A minibinder for Flavobacterium isocitrate dehydrogenase

The target is isocitrate dehydrogenase from Flavobacterium, possibly a single domain of it: MQNEKTPQKFVLIDGTFTPEEAKEVITNLLEFKVQFHNRENFSSEIRQGKGNEKSVQRRDQLLKTKDNFTDFIAGIPSGQPLHIQSVIHIELDVCSAI

The starting binder has 65 residues: QDAEARLEIEVYTRKKKDGRYELAFAFRLKYGDKEDEEYFAFNFKDKEEMERVLREVLAIIARYQ

In silico complex, binder last:
Amino acid sequence: MQNEKTPQKFVLIDGTFTPEEAKEVITNLLEFKVQFHNRENFSSEIRQGKGNEKSVQRRDQLLKTKDNFTDFIAGIPSGQPLHIQSVIHIELDVCSAI
Amino acid sequence: QDAEARLEIEVYTRKKKDGRYELAFAFRLKYGDKEDEEYFAFNFKDKEEMERVLREVLAIIARYQ
């Protein structure tokens, strides 16, 4: 083992899906991020007493990104298979999760 | 086989210079000659909070294993 700080790589998804399934994966992850981001904005506003302009901008950008991906996938024929690969990289010193 | 459509999702954790913990995502969508790539991240002061959120993300991904 030569890499003390190198992230470990785990394959989480590796398979063939439809464009609709790919849209579902992307949507679920982006919507989770939006909901978390909304919770973060609420907490920041209470502590600081003023708007969190960067957090609002990130939320708006995330919604735009969701639209961009949706439009991209709409351009893929419904019968076109997609290969989905999802990988996670974990630094052991940073995360103690098993 | 000749024309490929791919969705690549990378999830990674790291500790930032400012001491916060980052849980980040990179999405890459490819079809023919077209490609789009986006990055998103959660930032946390607390490592345990990052780990809790990571588990929620993994649960979503696990639906598609």

The binder's first strand pairs with the target strand running from H83 to H89. Its other strands and its helix lie against two helical stretches of the target, which present I26, L29, F32, K33 and F36 in one and L62, F69 and F72 in the other. All structures here are models, and every effect on binding is a prediction drawn from them, not a measurement. Each mutant changes a binder residue and is compared with the best design so far.

How does V11I alter the way the binder recognises the target? Prediction: recognition improves. On the first strand, valine and isoleucine both make backbone hydrogen bonds with target V87 and H89 and rest against I88. Isoleucine keeps the branched shape that suits a strand, and its extra carbon may fill the space better, although binder Y64 loses touch with target I13. V11I is carried forward.

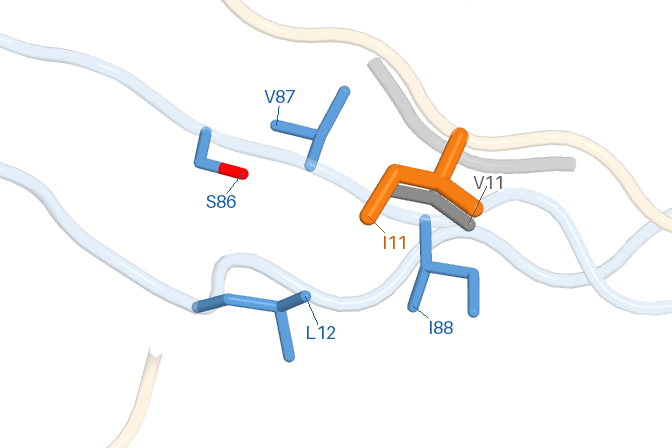
V11I near target L12, S86, V87 and I88, with the old side chain gray, the new one orange and target residues blue. These views use one predicted model apiece and draw its polar contacts as dashes; the description keeps to bonds found in a majority of the models.

Is E56T a better binder, a worse binder, or equivalent? Prediction: about equivalent. This helix position leans on target F32 as either glutamate or threonine, so the charge seems dispensable. Binder E38 gains a hydrogen bond to target T65, to no clear benefit, and the change is set aside.

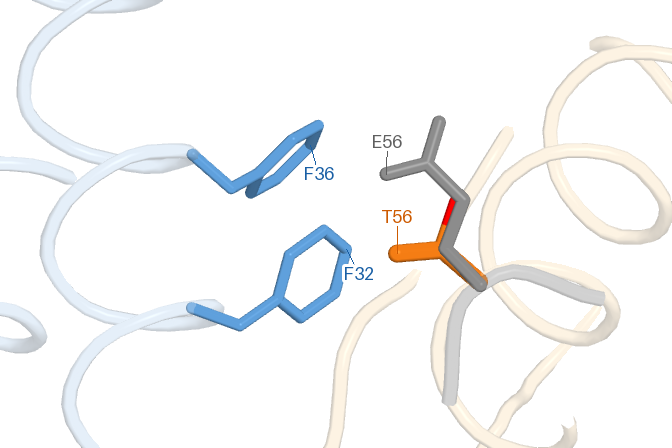
E56T beside target F32 and F36.

Does I60Q lose affinity for the target? Prediction: yes, affinity is lost. Isoleucine in the binder's helix nestles against target N28, L29 and F32, whereas glutamine only grazes N28 and L29. Binder L7 also leaves target A22. A polar amide is probably a poor cover for this largely greasy patch, and I60 stays.

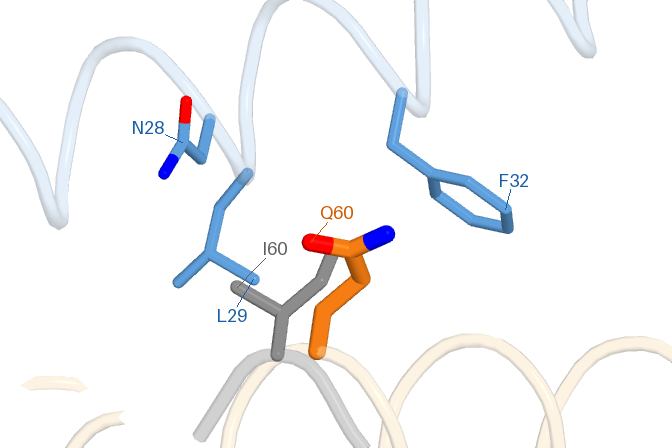
I60Q with target N28, L29 and F32.

Should F42K worry us? Prediction: yes, binding becomes far worse. In the best design so far, this third-strand phenylalanine lies against target K33, H37 and L62. The mutant docks differently, with lysine bonding to the backbone of target E40 and touching the target's own F42. Trading a nonpolar ring for a charge plausibly undoes the original fit, so the phenylalanine remains.

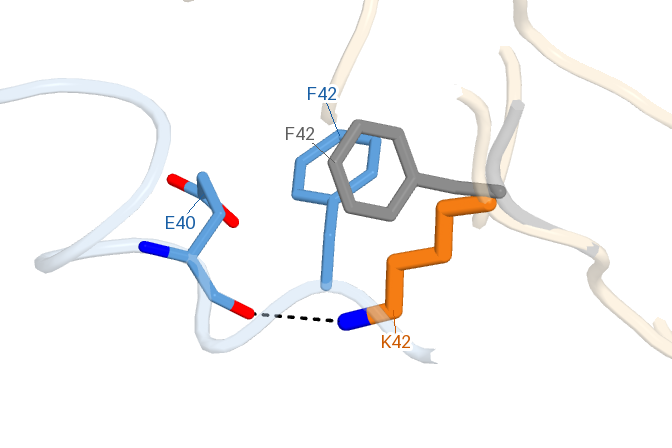
F42K near target E40 and F42, with the old binder laid onto the new pose.

What does E56D do to the interaction between binder and target? Prediction: it leaves the interaction essentially unaltered. The shorter aspartate still meets target F32. Taken with threonine, this suggests that position 56 is particular about neither length nor charge. We keep E56.

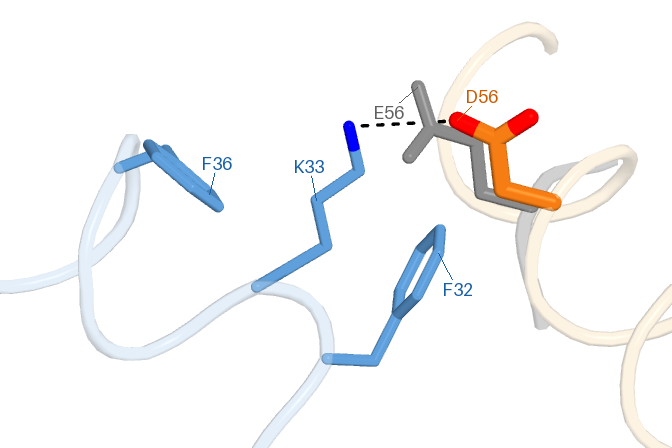
E56D alongside target F32, K33 and F36.

Is A41M bad news for binding? Prediction: it is neither good nor bad. In the best design so far, the backbone of this third-strand alanine hydrogen-bonds to target R58. Methionine gives up that bond and only brushes target S43 and S44, so its long side chain seems to find little to hold. It is not adopted.

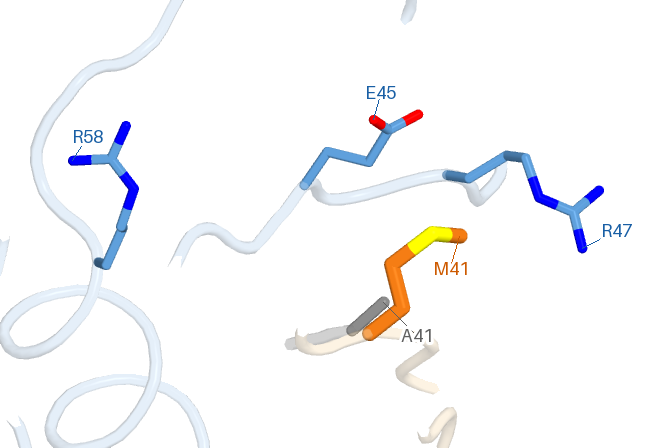
A41M with target E45, R47 and R58.

How does R6H affect recognition of the target? Prediction: recognition is about the same. Arginine on the first strand lies against target H83, while histidine makes only glancing contact with L82 and H83, and binder A5 slips off target Q80. These side-chain contacts appear to contribute little. R6 is retained.

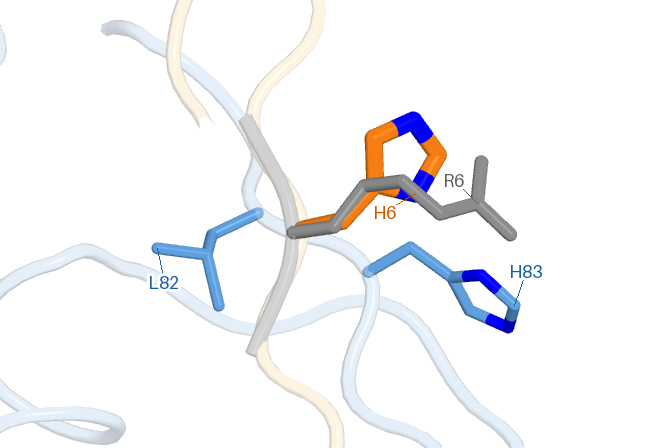
R6H next to target L82 and H83.

How should we rate F27I: better, worse, or equivalent? Prediction: equivalent, or nearly so. Phenylalanine on the second strand reaches target L29, L30 and F69, and isoleucine keeps only F69. A smaller hydrocarbon apparently suffices here, but without a gain it does not replace F27.

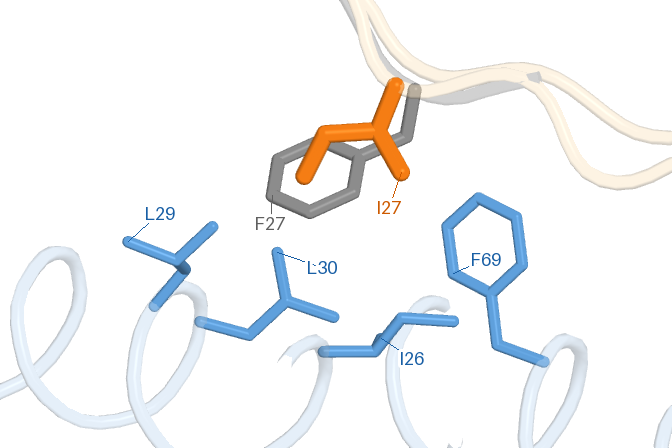
F27I among target I26, L29, L30 and F69.

Does A41P cost the binder affinity? Prediction: no, it gains affinity. The backbone hydrogen bond at position 41 moves from target R58 to K33. Binder I9, F25 and F42 pick up target V25, L29 and F32 respectively, while contacts with target H37, C95 and L12 fall away. Proline restricts the backbone, which methionine does not do to the same degree, and may settle the sheet against the target helix. V11I/A41P becomes the best design so far.

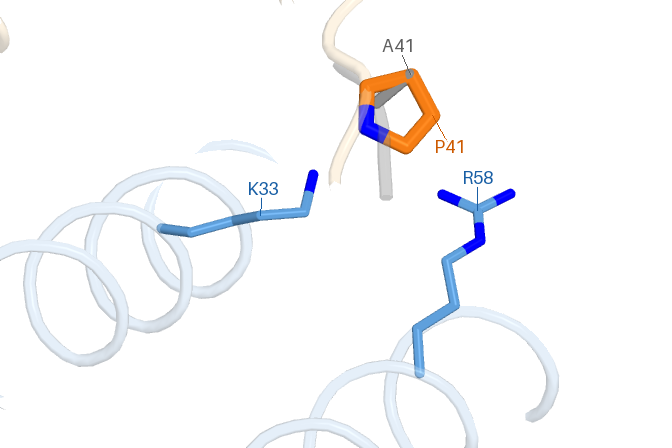
A41P with target K33 and R58.

Is F25L cause for concern? Prediction: yes, binding worsens. The second-strand phenylalanine spans target L29, L30 and K33, but leucine scarcely reaches L29. New contacts with target E91 and C95 elsewhere do not compensate. Leucine is just as nonpolar in character, so the ring's size and shape probably matter. F25 stays.

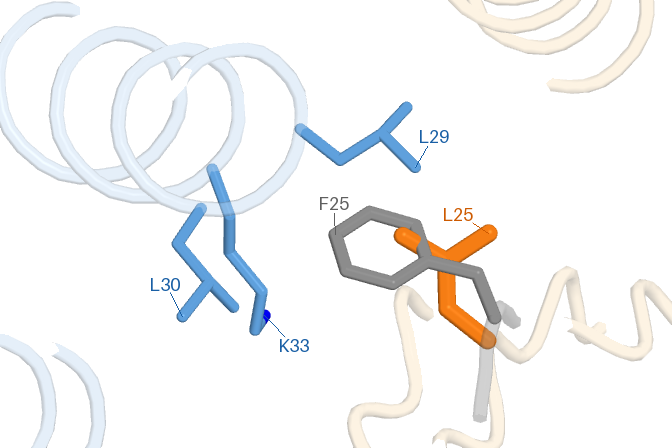
F25L facing target L29, L30 and K33.

How does E35M alter the interaction? Prediction: the interaction is greatly diminished. Glutamate on the third strand only skims target F72, and methionine has no lasting contact with the target. Binder Q1 gains a backbone hydrogen bond to target Q80. These contacts do not explain so large a loss, and E35 is kept.

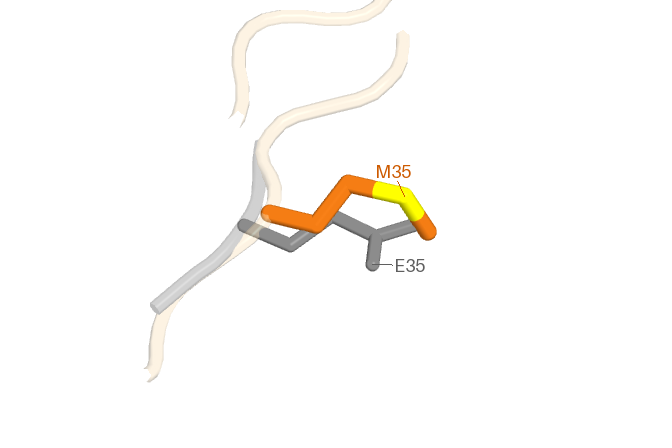
E35M, with the old binder laid onto the new pose and no target residue close enough to be drawn.

Does D36P spell trouble for binding? Prediction: it neither helps nor harms appreciably. Aspartate and proline both sit against target F69 and F72, which suggests that these rings need no acid at this third-strand position. The change is not carried forward.

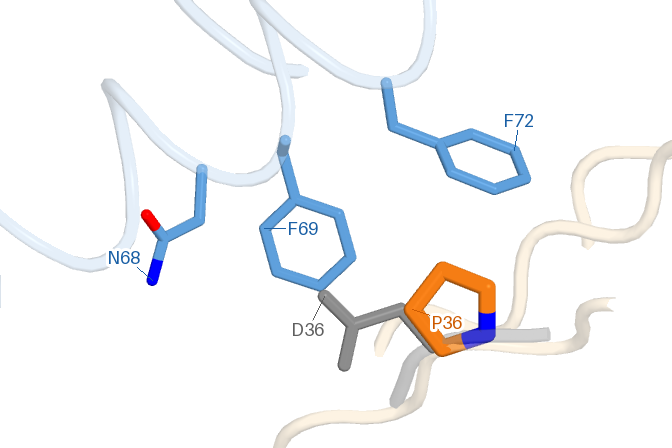
D36P beside target N68, F69 and F72.

What happens to recognition with I9S? Prediction: recognition worsens. Isoleucine on the first strand touches target V25, L29 and S86. Serine preserves the backbone pairing with Q85 and V87 and hydrogen-bonds to S86, but leaves V25 and L29. Even with binder L7 now reaching V25, a small polar group seems unable to replace that hydrophobic filling. We keep I9.

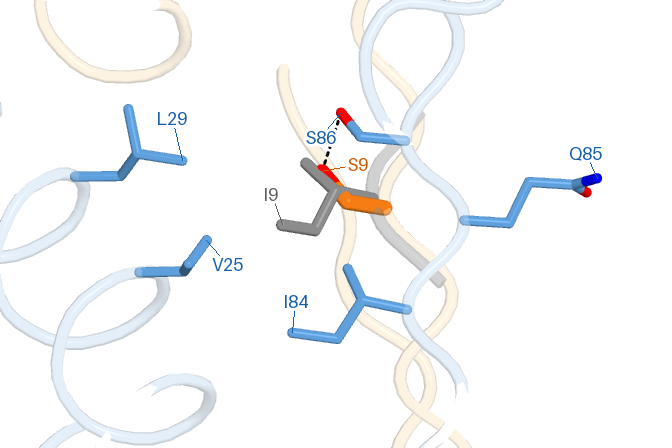
I9S with target V25, L29, I84, Q85 and S86.

Is I60Y better, worse, or equivalent as a binder? Prediction: a far worse binder. Tyrosine keeps isoleucine's contacts with target N28, L29 and F32 and adds a hydrogen bond to N28. Around it, however, binder I9, V53 and Y64 lose their packing against target V25, F32 and E24 respectively. The bulky ring may wedge the surfaces apart. Considering glutamine too, a compact nonpolar residue looks best suited, and I60 remains.

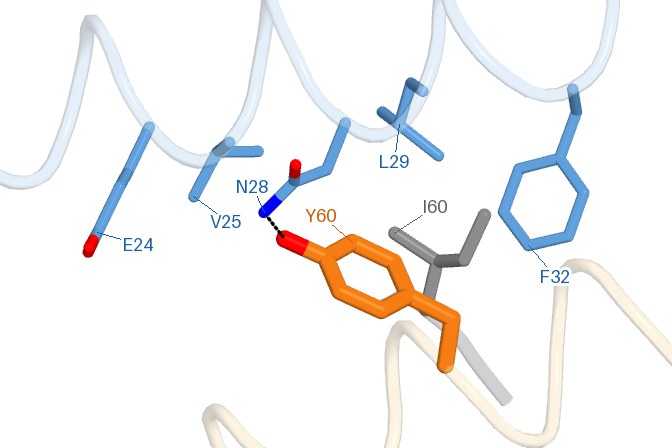
I60Y among target E24, V25, N28, L29 and F32.

Does E8Q give up any affinity? Prediction: no, affinity is roughly preserved. Both side chains make only slight contact with target Q85 from the first strand, so removing the charge probably matters little. Binder E51 gains contacts with target C95 and S96, and binder E10 loses target V87. E8 is left in place.

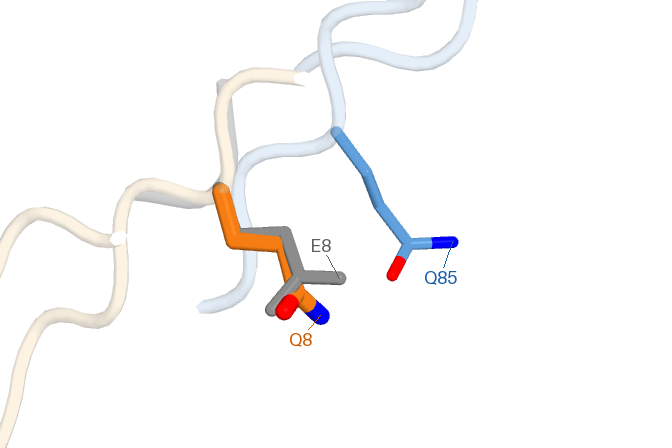
E8Q near target Q85.

Need we worry about F27Y? Prediction: yes, binding weakens. Phenylalanine now contacts target I26, L29, L30 and F69, and tyrosine holds only I26 and F69. Binder I9 also shifts from target V25 and L29 to I26. Since isoleucine was tolerated earlier, the likely difficulty is fitting an added hydroxyl into a hydrophobic pocket. F27 stays.

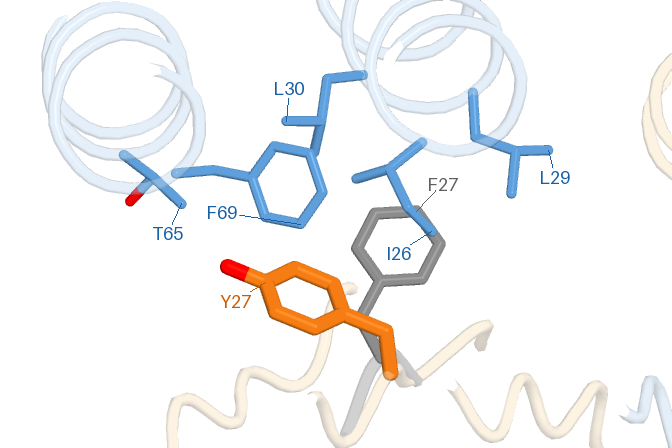
F27Y with target I26, L29, L30, T65 and F69.

What effect does F25H have on the interaction? Prediction: the interaction is sharply diminished. Histidine touches and hydrogen-bonds to target K33 but abandons phenylalanine's contacts with L29 and L30. Binder F40 and P41 also lose their hold on K33. With the leucine result, this suggests that the site wants both breadth and a nonpolar face, so F25 is kept.

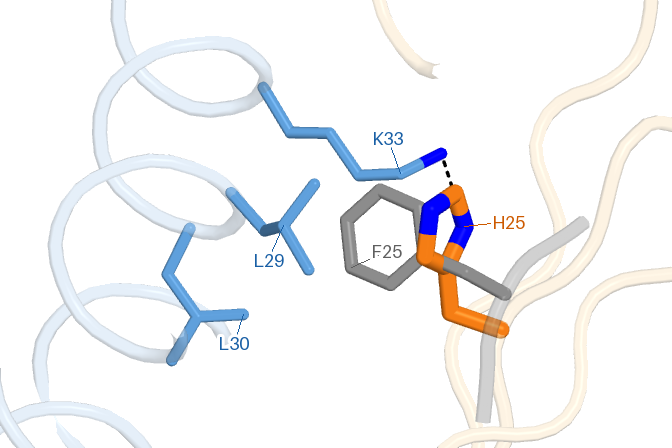
F25H beside target L29, L30 and K33.

Is F42Y unwelcome news for the binder? Prediction: yes, binding suffers. Phenylalanine now lies against target F32, K33 and F36, and tyrosine loses F32. Binder I9, F25 and F27 also part from target V25, L29 and I26 respectively. As with lysine, a polar group here seems to disturb the wider fit, and the binder keeps F42.

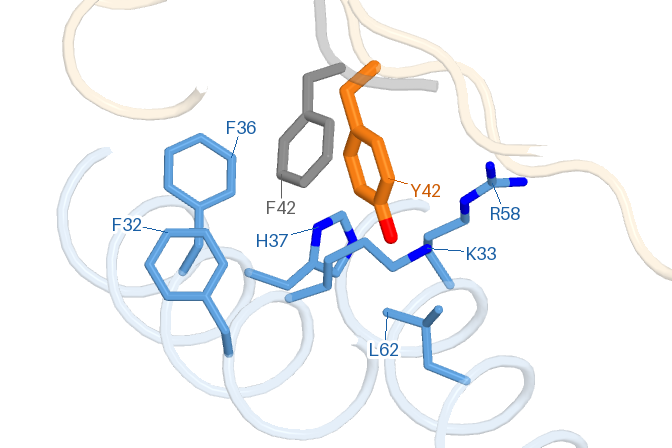
F42Y with target F32, K33, F36, H37, R58 and L62.

How does F40L change the way the target is recognised? Prediction: recognition is about unchanged. Phenylalanine on the third strand touches target L30, K33, L62, T65 and F69, while leucine retains only K33 and L62. The lost contacts apparently carry little weight, though nothing is gained by adopting the change.

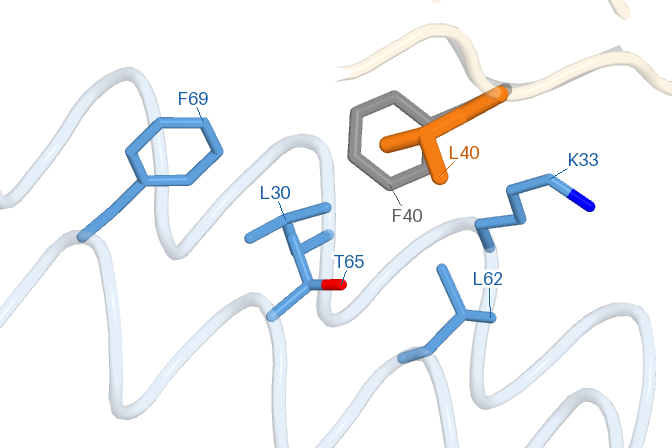
F40L among target L30, K33, L62, T65 and F69.

The best design overall is V11I/A41P, predicted to bind far better than the start, with a confidently modelled interface: QDAEARLEIEIYTRKKKDGRYELAFAFRLKYGDKEDEEYFPFNFKDKEEMERVLREVLAIIARYQ

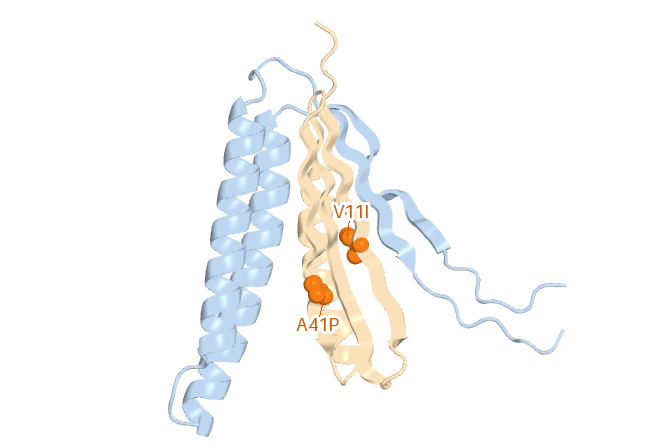
The final complex, with the target pale blue, the binder pale orange and the side chains that differ from the start as orange spheres.

What, then, does this target want? The predictions favor a binder strand paired with target H83 to H89, carrying isoleucine at 9 to reach target V25 and L29 and isoleucine at 11 against target I88. Over the target helix bearing L29, F32 and K33, they favor phenylalanine at binder positions 25 and 42, compact isoleucine at 60, and proline at 41, whose backbone bonds to target K33. Binder positions 27 and 40 accept the smaller hydrophobic residues tried, and 6, 8, 36 and 56 tolerate the changes made there.

The models argue against polar side chains at binder positions 9, 25, 27, 42 and 60, even ones that add a hydrogen bond, and against shrinking 25 or enlarging 60. They also favor glutamate over methionine at 35, for reasons the contacts do not reveal.